User: The target is a NIF system FeS cluster assembly NifU C-terminal domain-containing protein from Actinomycetes: MIPLHPQPVPGHPHRLRWLIPAGVLTWTGSPASVPAALAALLADGTLAHVSVEPAAVVTRIGEGHCWRADGARVRTALHKALEDPAGWSPAADADAGRSRDDTALGTAARDLIAGPVGERARSHGGAIELVGVHDGVVTVRLDGACHGCPAAMLTLHHWLERLLRRQCPQLVEVRHAGPDLPRFTTGAVRRTR

The starting design is an 82-residue minibinder: SSEEQEEEDLREFLEAQMQEDIEYLFKEVKKGDLSEEERERLRKMIEDLINQYEKDKSYYSPDFAEKAKQMLIDLAKEFASQ

Predicted structure:
Amino acid sequence: MIPLHPQPVPGHPHRLRWLIPAGVLTWTGSPASVPAALAALLADGTLAHVSVEPAAVVTRIGEGHCWRADGARVRTALHKALEDPAGWSPAADADAGRSRDDTALGTAARDLIAGPVGERARSHGGAIELVGVHDGVVTVRLDGACHGCPAAMLTLHHWLERLLRRQCPQLVEVRHAGPDLPRFTTGAVRRTR
Amino acid sequence: SSEEQEEEDLREFLEAQMQEDIEYLFKEVKKGDLSEEERERLRKMIEDLINQYEKDKSYYSPDFAEKAKQMLIDLAKEFASQ
């Protein structure tokens, strides 16, 4: 039996992320169809929505239903549905699974940069930007008064990497975009950390 | 309020699922005569459940959080006694 662990979504009590091993489903986004056990819950309104993530299925409980009364039925239907991965088909707007890992990293990085990591950068008179995400590598740029202050750059870099790795275990590394790095710190960045 | 009831309903469900998962793993461990493959699979499942507890314990009531913690300690002891 595939492990299926419900994870709460902060601020969204009608949603649960059901953690599954990566690769059980090979695409992400909204399904066009799901196996009959789960489809029945969508049809009768127990579930309002189902979506696929790289290592989770996200469900939203329907209006007039609640997790206490209906959650066990949802878990059972989802267990059965995951026994038939071929019965899950993507809607036209679904992404290929490989790019979804990078999308999840990008979302987490943007949230941290808009929140605590960005606030800390601004408190030092600088700014941090997300440049991009590729193959598990998150690339950022530090701007502003932190230029020429290698300690501040390393502190923000390591803090962002630590926070990202807690949320997204698939993270390979956080990288600083050149050419904004001071020359003498370029050698330090190339060292293994 | 309606929001408060929704969060309570979610909490009760999450607590029930954690308890059920712990009880399931107890049953599997107590079967005995585990192959190396079965033992490694159960070790990983126990570790994953402990990590899930640590991530989610702030959502639990204090009484359940303490109960689940003790149940997980007992599960780990039973597994190690293999």

Where do the two meet?

Advisor: All structures and binding effects here are computed predictions, not experimental measurements. Binder helix 1 lies across target loop residues P6, P8, P13 and H14 and a hydrophobic patch formed by L16, W18 and W67. The binder's D9 and E12 form salt bridges with target R68, and its D21 with target R75. Helix 2 adds contacts with target H5 and P8. Each candidate is compared with the parent, the best design so far.

User: What does Q17W in helix 1 do?

Advisor: It is predicted to be severely damaging. Binder Q17 rests against target P6 and hydrogen-bonds to R75, whereas the tryptophan candidate cannot be placed reliably on the target. The large indole ring probably lacks room here. Q17 stays.

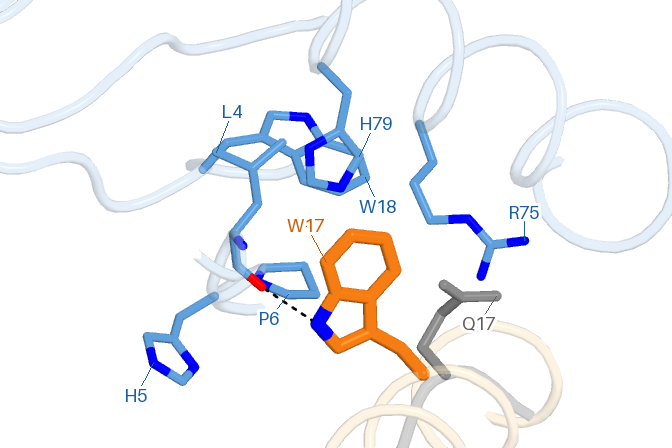
Q17W near target P6, W18 and R75, with the old side chain gray, the new one orange and target residues blue. The close-ups each come from a single predicted structure, whose polar contacts are dashed; some don't hold up in repeat predictions, and the text doesn't count them.

User: And F13Q, one turn earlier?

Advisor: This candidate ranks far worse and is dropped. Binder F13 nestles among target L16, W18, W67 and G71, and with glutamine no dependable binding arrangement emerges. A polar amide is likely a poor substitute for an aromatic ring on such a nonpolar surface.

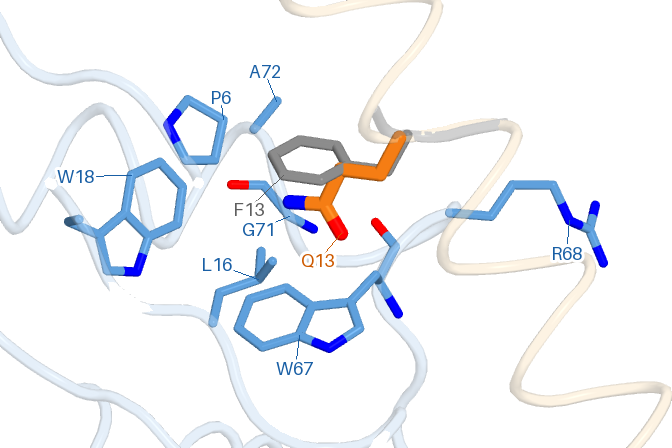
F13Q overlaid on the parent's pose, with target L16, W18, W67 and G71.

User: How does D9Y fare?

Advisor: It is predicted to be tolerated, without a gain, so D9 stays. Tyrosine still touches target C66 and R68 but cannot form aspartate's salt bridge to R68. The binder also moves, and its D56 loses contact with target P8. Packing by the ring may offset these losses.

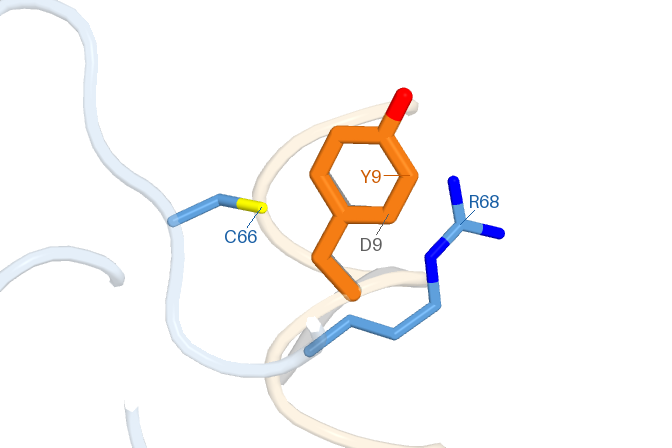
D9Y beside target C66 and R68, with the parent overlaid on the new pose.

User: What about E6A, near the start of helix 1?

Advisor: The predicted effect is positive, and this candidate becomes the parent. Glutamate lies against target P13 and H14 and hydrogen-bonds to H14. Alanine gives up that bond but touches both residues as the binder repositions. A small side chain may let the helix settle more comfortably against this loop.

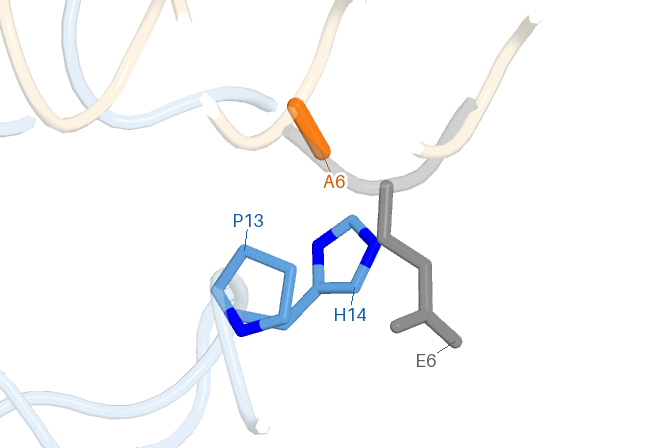
E6A next to target P13 and H14.

User: What happens with R43T in helix 2?

Advisor: It ranks about level with the parent and is not kept. Binder R43 has no consistent partner on the target. Threonine only grazes target R190 in a shifted pose, apparently too little to matter.

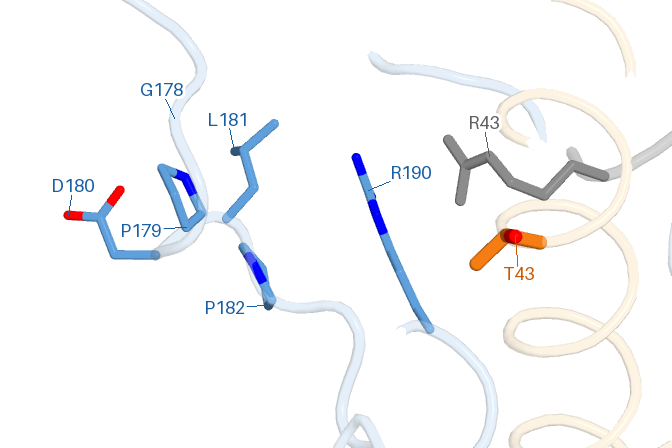
R43T with target residues G178 to P182 and R190.

User: And the charge reversal E47R?

Advisor: The predicted effect is neutral, so E47 remains. Neither side chain engages the target consistently from this helix 2 position, which may be why its charge makes little difference.

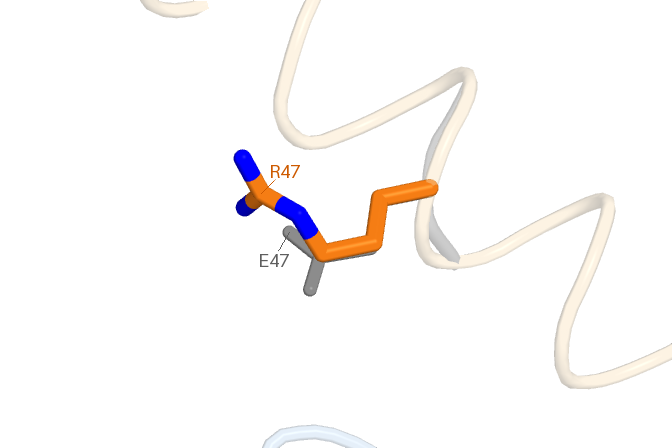
E47R with the parent overlaid on the new pose and no target residue near enough to draw.

User: What does Q17T do?

Advisor: It is expected to enhance affinity and is carried forward alongside E6A. In the parent, Q17 touches and hydrogen-bonds to target R75; threonine sits against target P6 instead. Together with the tryptophan result, this suggests that a compact side chain fitting against the proline is worth more here than a longer one reaching the arginine.

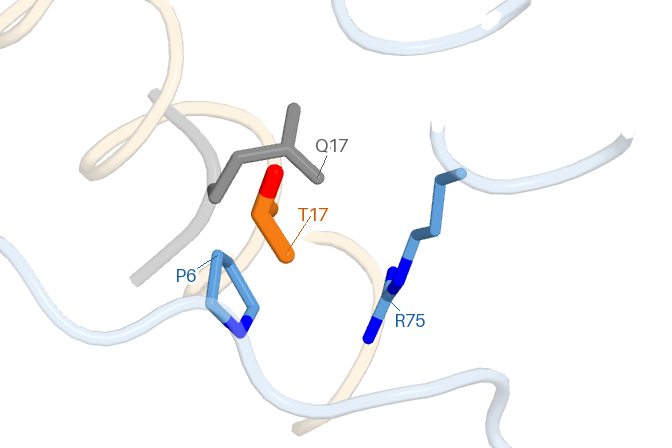
Q17T with target P6 and R75.

User: How about D63E in helix 3?

Advisor: The ranking is essentially unchanged, and the parent stands. The mutation lengthens the side chain while keeping its charge, and neither version makes a lasting contact with the target.

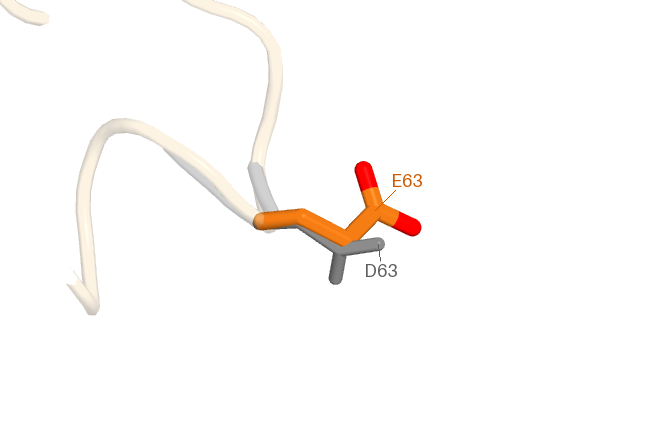
D63E with the parent overlaid on the new pose and no target residue within drawing range.

User: What is the effect of A6L?

Advisor: It is expected to reduce affinity, so A6 stays. Leucine meets the same target residues as alanine, P13 and H14, so the contacts alone do not explain the drop. Since alanine outranks both charged glutamate and nonpolar leucine, small size is the likeliest preference.

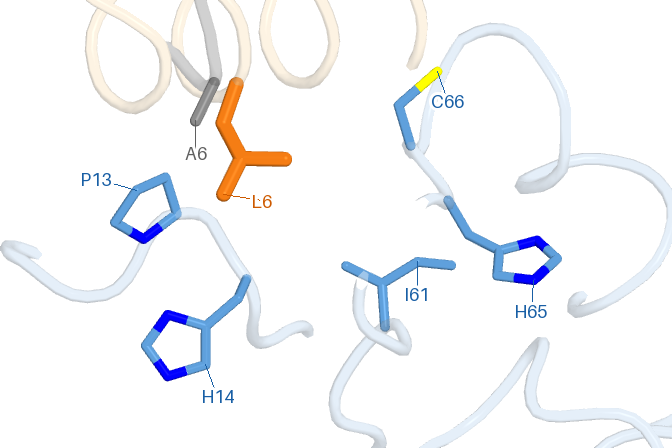
A6L near target P13 and H14, with the parent overlaid on the new pose.

User: And D9E?

Advisor: It is predicted to be tolerated but is not adopted. Glutamate preserves the contacts with target C66 and R68, including the salt bridge, while binder Q52 loses its hydrogen bond to target H5. With aspartate, glutamate and tyrosine all acceptable, position 9 looks permissive.

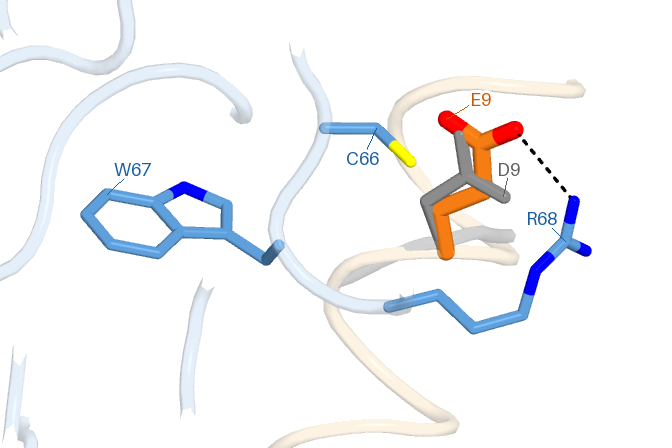
D9E beside target C66, W67 and R68.

User: What about Y24K, farther along helix 1?

Advisor: This candidate ranks about the same, and Y24 is retained. Tyrosine lies against target M1 and hydrogen-bonds to its backbone, whereas lysine finds no regular partner. The bond from binder Q52 to target H5 also disappears. These interactions seem to contribute little overall.

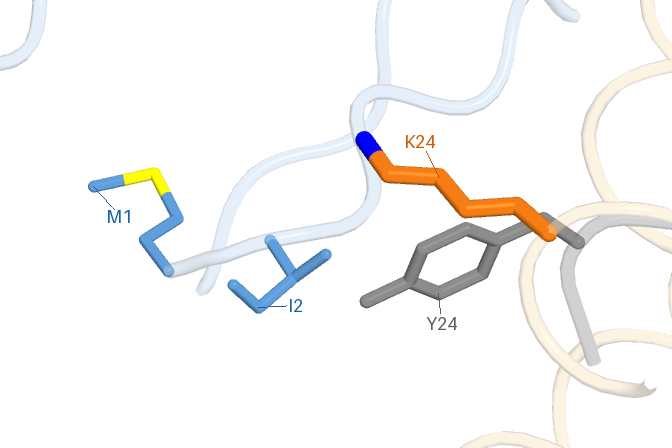
Y24K near target M1 and I2.

User: How does D56E in helix 2 compare?

Advisor: No real change in affinity is expected, so D56 stays. Although the binder shifts, either acid rests against target P8, and the extra methylene brings no new partner.

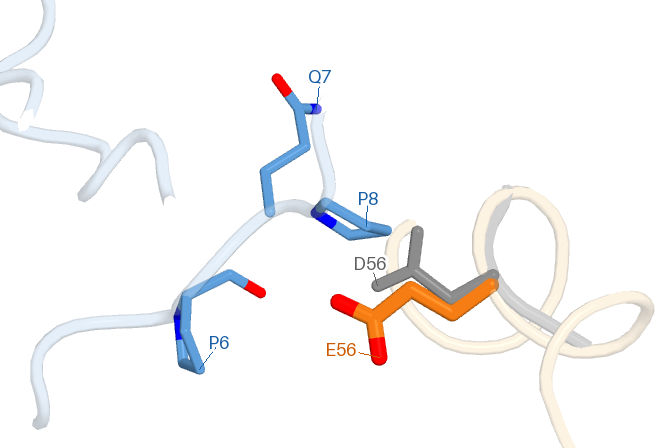
D56E with target P6, Q7 and P8, the parent overlaid on the new pose.

User: What does Q52N do?

Advisor: It is predicted to be advantageous and joins E6A and Q17T in the parent. Glutamine touches and hydrogen-bonds to target H5. Asparagine, one methylene shorter, keeps the contact, while binder D56 takes over the hydrogen bonding to H5. The shorter amide may make room for the carboxylate to pair with the histidine.

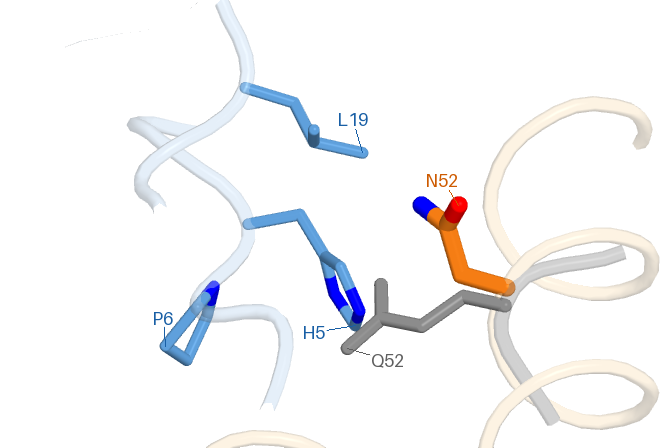
Q52N with target H5, P6 and L19.

User: And F13N?

Advisor: The predicted effect is negative, and F13 is kept. In this parent, phenylalanine contacts target P6, L16, W18, W67 and G71, of which asparagine retains only W67. The binder moves and its T17 picks up target R75, evidently without making up the loss. As with glutamine, a polar amide seems unable to cover the hydrophobic patch.

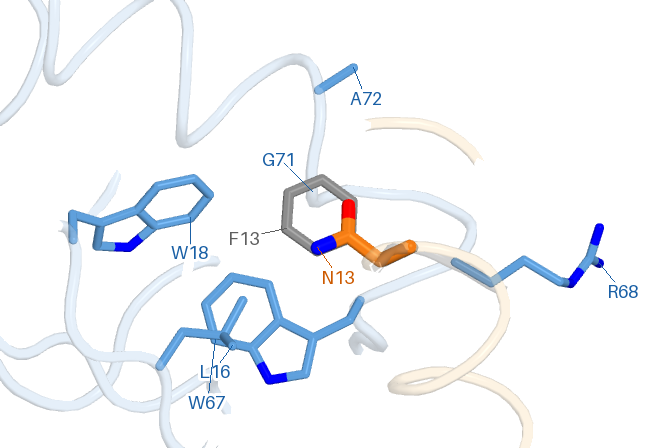
F13N among target L16, W18, W67 and G71, with the parent overlaid on the new pose.

User: What about M45A in helix 2?

Advisor: It is predicted to be tolerated, with no benefit, so M45 remains. Methionine reaches target I2 and alanine does not. The loss may be cheap because binder D21, Y24 and L25 also contact I2 in the parent.

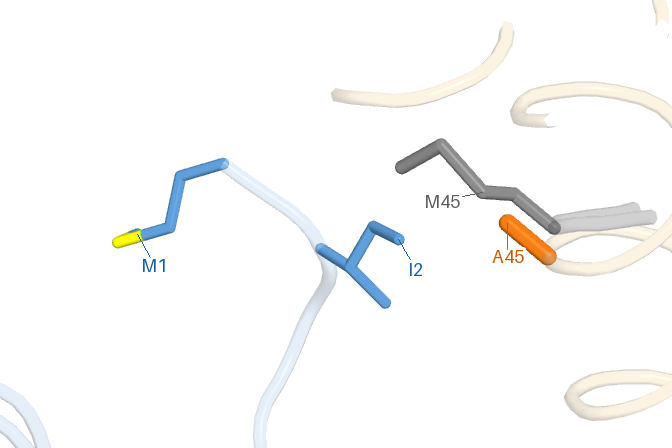
M45A near target M1 and I2.

User: Which design ranks best overall?

Advisor: The one carrying E6A, Q17T and Q52N ranks far better than the start, and its interface is predicted with confidence. Its sequence is: SSEEQAEEDLREFLEATMQEDIEYLFKEVKKGDLSEEERERLRKMIEDLINNYEKDKSYYSPDFAEKAKQMLIDLAKEFASQ

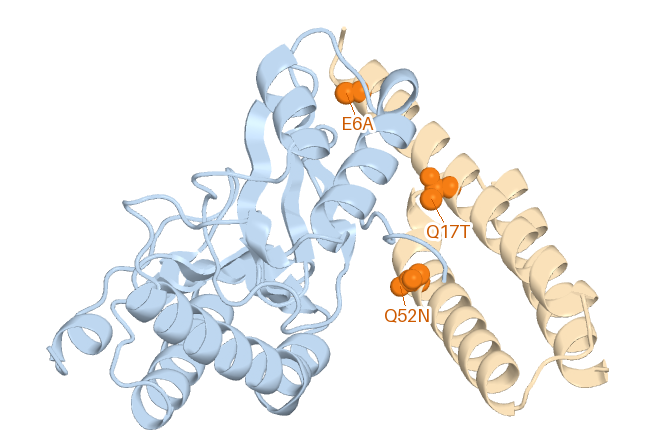
The final complex, with the target pale blue, the binder pale orange and the side chains from E6A, Q17T and Q52N as orange spheres.

User: What does this target want from a binder?

Advisor: The predictions favor a hydrophobic center on helix 1, with aromatic F13 covering target L16, W18 and W67. Binder L10 and L14 extend that surface, and E12 and D21 pair with target R68 and R75, though none of these four is varied here.

Around that center, the predictions favor compact side chains: alanine at binder position 6 against target P13 and H14, threonine at 17 against target P6, and asparagine at 52 beside target H5, with binder D56 supplying the hydrogen bond. Each of these mutations gives up a hydrogen bond of its own, so fit appears to matter more than preserving every polar contact.

The mutations tried at binder positions 9, 24, 43, 45, 47, 56 and 63 make little predicted difference. The choices to avoid are polar amides at 13, tryptophan at 17, and larger side chains such as leucine or glutamate at 6.